The target is an AAA+ ATPase domain-containing protein from Hyphomicrobiales.

Target sequence: MINQTAAGTPVEILLITGPAGIGKSTLCWEMGAMLAEAGIAHVAIESDELDRVFPKPGAAELAPLAPGARDVSQLNLAALWGTYRALGHSRLIMSGVMMHVEFDKRWILAAIPGARITVVRLRAGDDSLLERLDRREIGAGRDVQIERSLRQARRLSSEVVDDFIVVDTDGRMPSELAREVLGTIDWARSDA

Starting minibinder: SIKDVLVEVEGGVKVDLSNLDTDDPKIIKAVLDSAKKIVENSKKFGAPIKKIYVNDVEQLSENLIQIKFIVKTDDGDLWVVYAYVWIN

In silico complex, binder last:
Amino acid sequence: MINQTAAGTPVEILLITGPAGIGKSTLCWEMGAMLAEAGIAHVAIESDELDRVFPKPGAAELAPLAPGARDVSQLNLAALWGTYRALGHSRLIMSGVMMHVEFDKRWILAAIPGARITVVRLRAGDDSLLERLDRREIGAGRDVQIERSLRQARRLSSEVVDDFIVVDTDGRMPSELAREVLGTIDWARSDA
Amino acid sequence: SIKDVLVEVEGGVKVDLSNLDTDDPKIIKAVLDSAKKIVENSKKFGAPIKKIYVNDVEQLSENLIQIKFIVKTDDGDLWVVYAYVWIN
């Protein structure tokens, strides 16, 4: 018999943040591969998938669906996590730009009450980020996406980060970064 | 840390622009005009607006931006509001 409730094992969230194009998805995939190789159960969710809708609903549109809901991402995270929580999961890798991380933490905690959030902030020099964006962005709107990512990077680099794990990414392989980030948390040891 | 940029709109409500990293006057105007409309429609929040934060601005196309606001009311609630502005 497996009884998996919200009051069971504490939920731990590893929140991978940084500007668009810095490599958040690649890092999350590498960490997921390492965790899977070690037999460590986890879930990975990209926050952009939680609100990929136009027009995005604000609080007034959400109120009939769920009193008190303020963000569609909150509702979708709660629904998605509900399935994985019922299956016994307690480890979540979540990724997103998170331009105002204290607001983002509020809707995440509303969706997953009692979770412990470890914030990782990825950084890159302007030249490194531009090079990554040049290789990745093609087609219409390329210059707009590059400019947006560089603005995000400047804004995020000026934020005072008292509780964040800051990871400089310049010149480093994704597997090296994944080992560093996973080495700062105790997911491998908590199952032993 | 970077000092918050606060701009007052109608009704004495402050708009926090600290997440807005642009000098583009079209974008700044769109943000402030949209914040003014939020204040004009403030009765839907159920409590007076204390402060408006600009969470982020996303350019969806050459001519269309999406602005995400967080509206803080006097009772401590936070409300997400989106604005869509054609800038050309």

All structures and outcomes here were computed, so statements about binding describe the quality of a modelled interface and rest on no experiment.

The first candidate carried Leu60Ala in strand 3 and Tyr82Trp in strand 5, and it underperformed the starting design in silico. Binder Leu60 had rested against target Phe54, and Tyr82 against target Lys56 and Pro57. The variant could not be placed reliably. Alanine may have left the phenylalanine uncovered, but this pair alone could not separate the edits. The starting design remained the baseline.

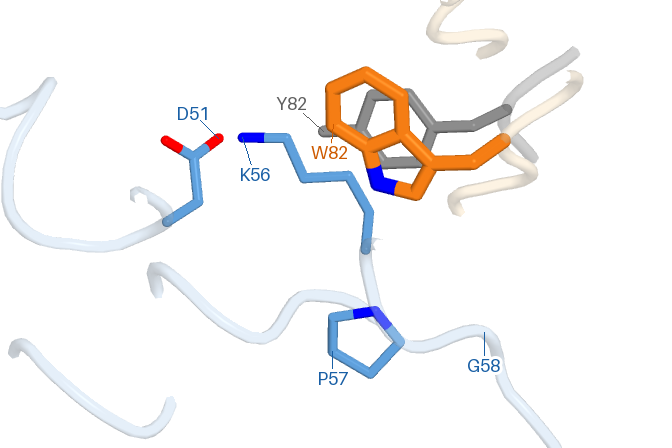
Tyr82Trp near target Lys56 and Pro57, with the old side chain gray, the new one orange and target residues blue. Here and below, any dashes link polar atoms that lie close in one sampled model; the text counts only contacts that most of the models share.

With Asn41Lys, Lys43Glu and Val80Pro, predicted binding was much weaker. The two loop positions had no consistent target contact, whereas Val80, in strand 5, touched target Arg70 and Asp71 and shared a backbone hydrogen bond with target Ala59. No dependable pose emerged. Proline lacks an amide hydrogen and restricts the backbone, so it probably suited this hydrogen-bonded arrangement poorly.

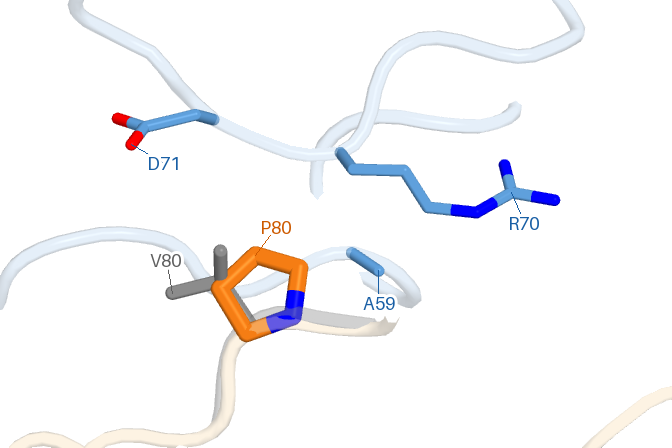
Val80Pro overlaid on the baseline pose, beside target Ala59, Arg70 and Asp71.

Ser1Thr with Val80Glu underperformed by a wide margin in silico and gave no trustworthy complex. Binder Ser1 had no regular partner, which pointed to position 80. A carboxylate there would have sat near target Asp71, and repulsion or the cost of burying a charge could explain the loss.

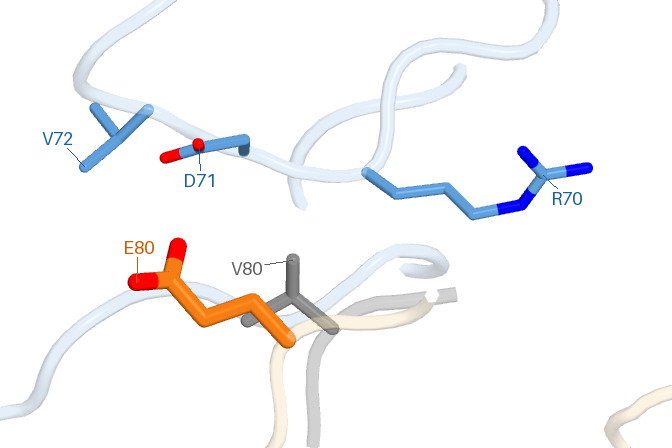
Val80Glu with target Arg70, Asp71 and Val72.

The next candidate combined Asn19Val and Leu78Gln, and predicted binding fell sharply. The binder's loop residue Asn19 had touched target His100, while Leu78 in strand 5 lay against target Phe103 and Arg106. The new pose was uncertain. A polar amide is probably a poor substitute for leucine against an aromatic ring, though the loop edit may have contributed.

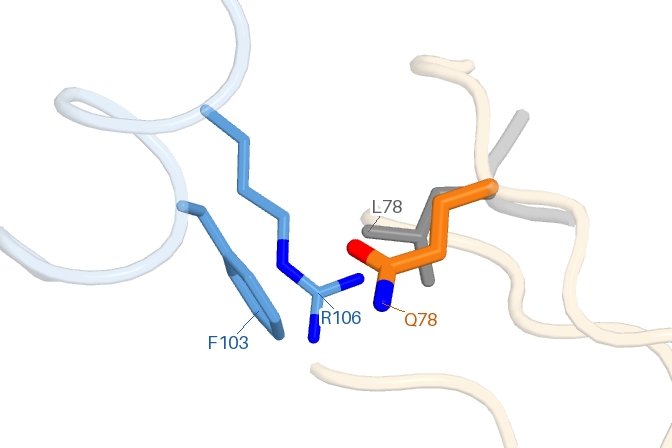
Leu78Gln overlaid on the baseline pose, next to target Phe103 and Arg106.

Ser18His and Asn19Gln left predicted binding about the same. Binder Ser18 had made a backbone hydrogen bond to target Arg155, which His18 only grazed. Gln19 now made such a bond and touched target Met99 and His100, while binder Asp56 gained a salt bridge to target Arg148. The loop seemed to have traded contacts without net benefit, and neither edit was kept.

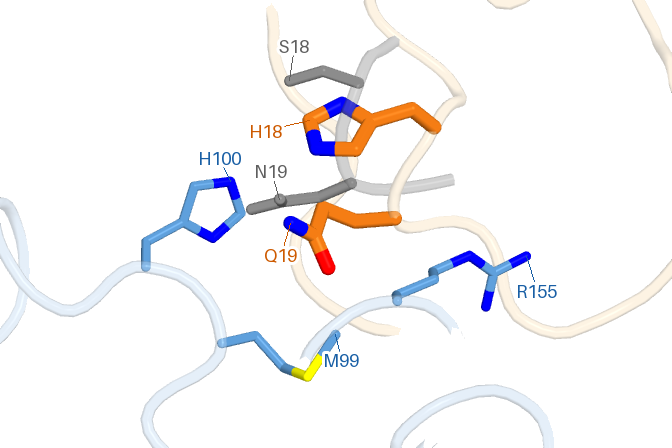
Ser18His and Asn19Gln with target Met99, His100 and Arg155.

Tyr53Gly, Leu78Trp and Tyr82His together underperformed heavily in silico. Binder Tyr53, in strand 3, and Leu78 had both covered target Phe103, and Tyr82 had lain along target Lys56 and Pro57. Removing one ring and adding bulk nearby may have spoiled the fit around the phenylalanine, but with three edits and no reliable pose, the cause stayed open.

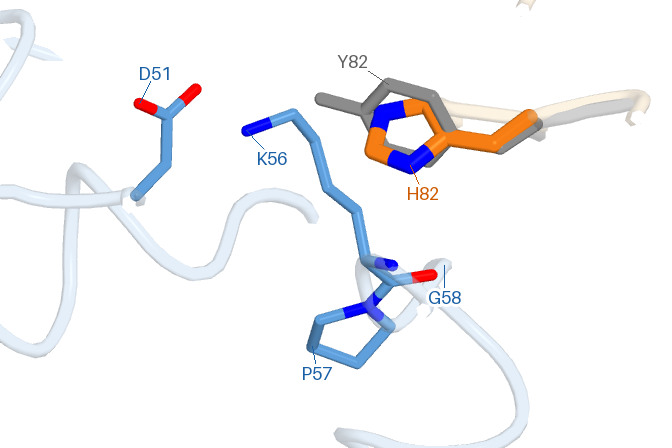
Tyr82His overlaid on the baseline pose, near target Lys56 and Pro57.

For Lys68Arg with Asp77Tyr, predicted binding was far weaker. Both original residues had formed salt bridges, Lys68 in strand 4 with target Asp71 and Asp77 in strand 5 with target Arg70. Arginine preserves its position's charge and tyrosine does not, making the lost aspartate the likelier cause, although there was no convincing pose to check.

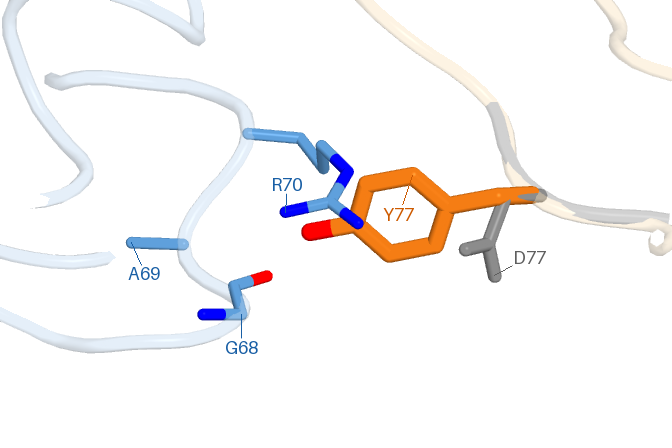
Asp77Tyr overlaid on the baseline pose, beside target Gly68, Ala69 and Arg70.

A candidate bearing Gln59Arg and Val80Pro greatly underperformed the baseline in silico, and its placement was unresolved. Gln59 in strand 3 had made no lasting target contact. Suspicion again fell on putting proline where the binder's backbone was bonded to target Ala59.

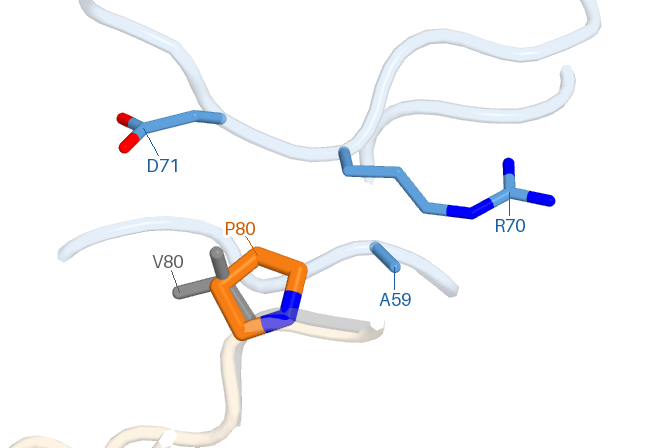
Val80Pro superimposed on the baseline pose, with target Ala59, Arg70 and Asp71.

Pairing Asp21Glu with Tyr82Glu made predicted binding much weaker. The binder's loop residue Asp21 had formed a salt bridge with target Arg154, which a longer side chain might have disturbed. Glutamate at 82 also removed the ring lying against target Lys56 and Pro57. Without a credible pose, either explanation remained possible.

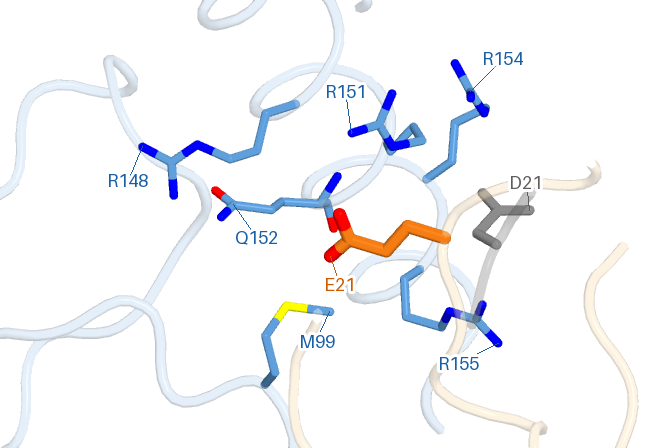
Asp21Glu with target Arg148, Arg151, Arg154 and Arg155.

Ser18Ala with Glu58Leu roughly matched the baseline in silico. The binder lost the backbone hydrogen bond from position 18 to target Arg155, along with a glancing contact between position 58, in strand 3, and target Arg148. Neither appeared to matter much, and the starting design stayed in place.

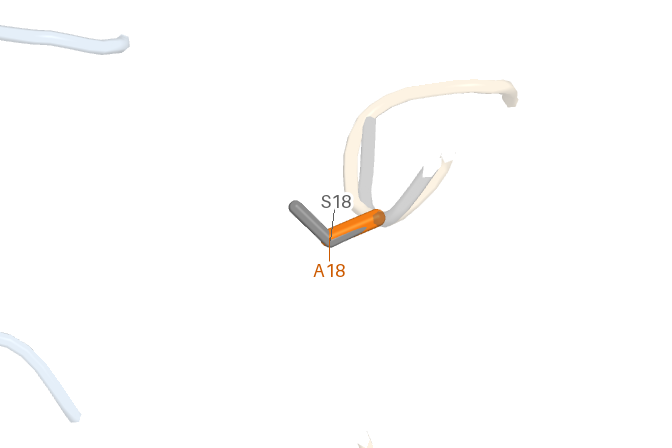
Ser18Ala, with the earlier binder overlaid on the new pose and no target residue close enough to draw.

Next came Ile2Leu with Tyr82Trp, which outperformed the baseline in silico. Binder position 2 had no steady partner before or after. Trp82 stayed against target Lys56 but left Pro57, and the surrounding contacts shifted. Binder Tyr53 moved from target Phe103 to His100, which also gained binder Ile70 and lost Asn19. Binder Asp56 formed a salt bridge with target Arg148, and Val80 lost its backbone bond to target Ala59. The larger ring plausibly drove this rearrangement, suggesting that Leu60Ala had been the liability in the first candidate. Both edits entered the new baseline.

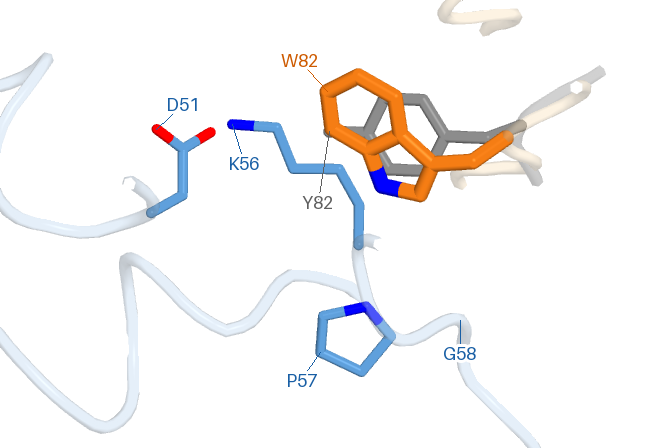
Tyr82Trp with target Asp51, Lys56, Pro57 and Gly58.

On that background, Ser42Pro, Lys72Glu and Val80Pro gave stronger predicted binding, and all were carried forward. Binder positions 42 and 72 made no persistent target contact. Pro80 sat against target Arg70 and Phe103, as valine had in the baseline, while binder Lys68 gained contact with target Phe103 and Leu78 with target Glu102. With the bond to target Ala59 already gone, proline presumably no longer carried its earlier cost, although the gain could not be assigned to it alone.

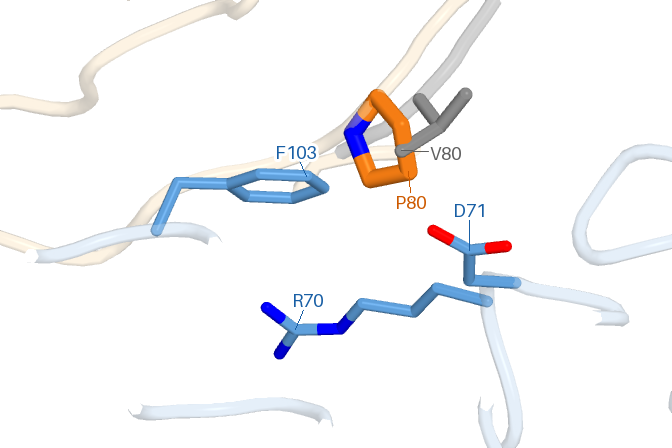
Val80Pro with target Arg70, Asp71 and Phe103.

The candidate with Asp4Asn, Asn19Gln and Asp21Asn underperformed severely in silico and had no well-defined pose. In the baseline, binder Asn19 touched target Met99, and Asp21 touched target Arg148. Gln19 had been tolerated earlier, in a different background, so removing negative charge near this arginine-rich target helix was a reasonable but unproven explanation.

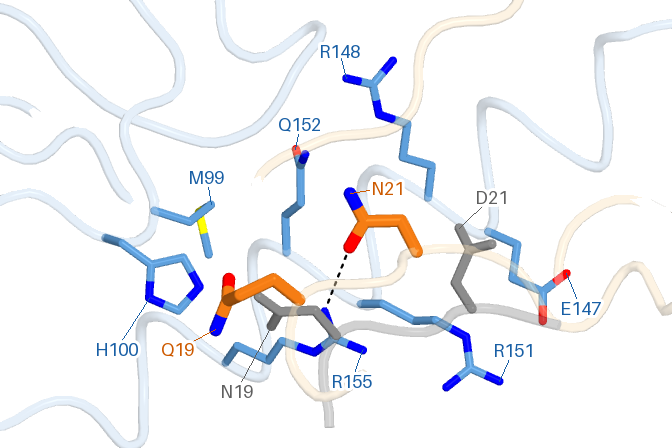
Asn19Gln and Asp21Asn with target Met99, His100, Arg148 and Arg151.

Predicted binding was stronger with Lys3Ser and Gln66Glu, which became part of the baseline. Binder Lys3 had sat near the like charge of target Arg151, and serine removed that pairing. In strand 4, Glu66 kept glutamine's contact with target Lys56 and added a salt bridge to it. Both edits suited a positively charged surface, and either could have supplied the gain.

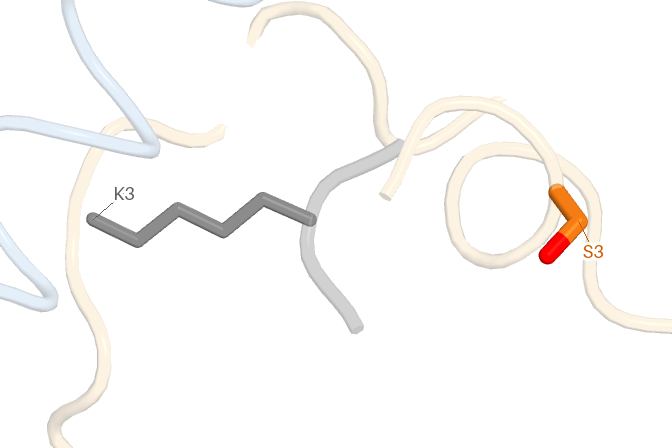
Lys3Ser, with the earlier binder overlaid on the new pose and no target residue within drawing range.

Lys14Glu and Gln59Arg produced no appreciable change in predicted binding and were not kept. These binder positions, in strands 2 and 3, had no stable target contact with either side chain. That fitted the view that proline had caused the earlier loss when paired with Gln59Arg.

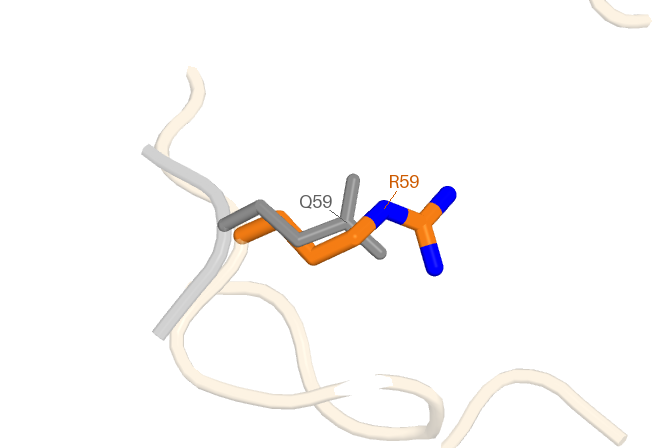
Gln59Arg, with no target residue near enough to show.

The best design overall carried Ile2Leu, Lys3Ser, Ser42Pro, Gln66Glu, Lys72Glu, Val80Pro and Tyr82Trp. It far outperformed the start in silico, and its interface was predicted with confidence.

Final sequence: SLSDVLVEVEGGVKVDLSNLDTDDPKIIKAVLDSAKKIVENPKKFGAPIKKIYVNDVEQLSENLIEIKFIVETDDGDLWPVWAYVWIN

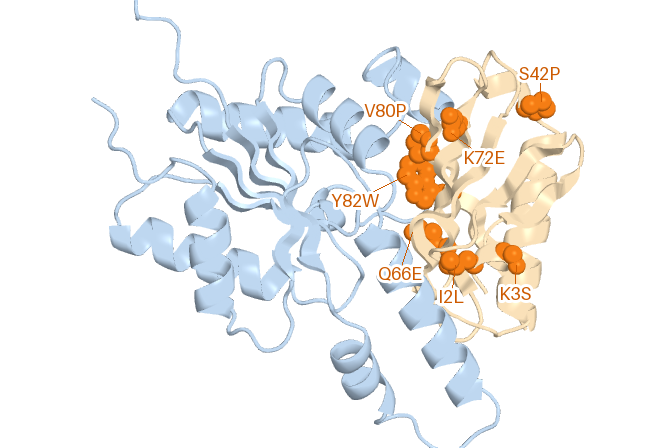
The final complex, with the target pale blue, the binder pale orange and side chains that differ from the start as orange spheres.

The predictions favored a binder presenting nonpolar and aromatic side chains from strands 3 to 5. Binder Leu60, Leu64 and Tyr84 covered target Phe54, with Tyr84 also hydrogen-bonding to the backbone of target Lys56. Binder Ile70 and Leu78 met target His100 and Phe103, and Tyr53 joined them at the histidine. A large aromatic ring at binder position 82 lay against target Lys56. The models also favored acidic partners for the target's basic residues, with binder Glu66 paired to target Lys56 and Asp77 to target Arg70 and Arg106, and no positive charge at binder position 3.

They disfavored candidates that shrank binder Tyr53 or Leu60, replaced Leu78 with a polar or bulkier residue, neutralized Asp21 or Asp77, or put glutamate at 80 or 82, though each of these came with other edits. Proline at 80 depended on context: it appeared in much weaker predicted binders while that backbone was bonded to target Ala59, and was accommodated once the interface had shifted.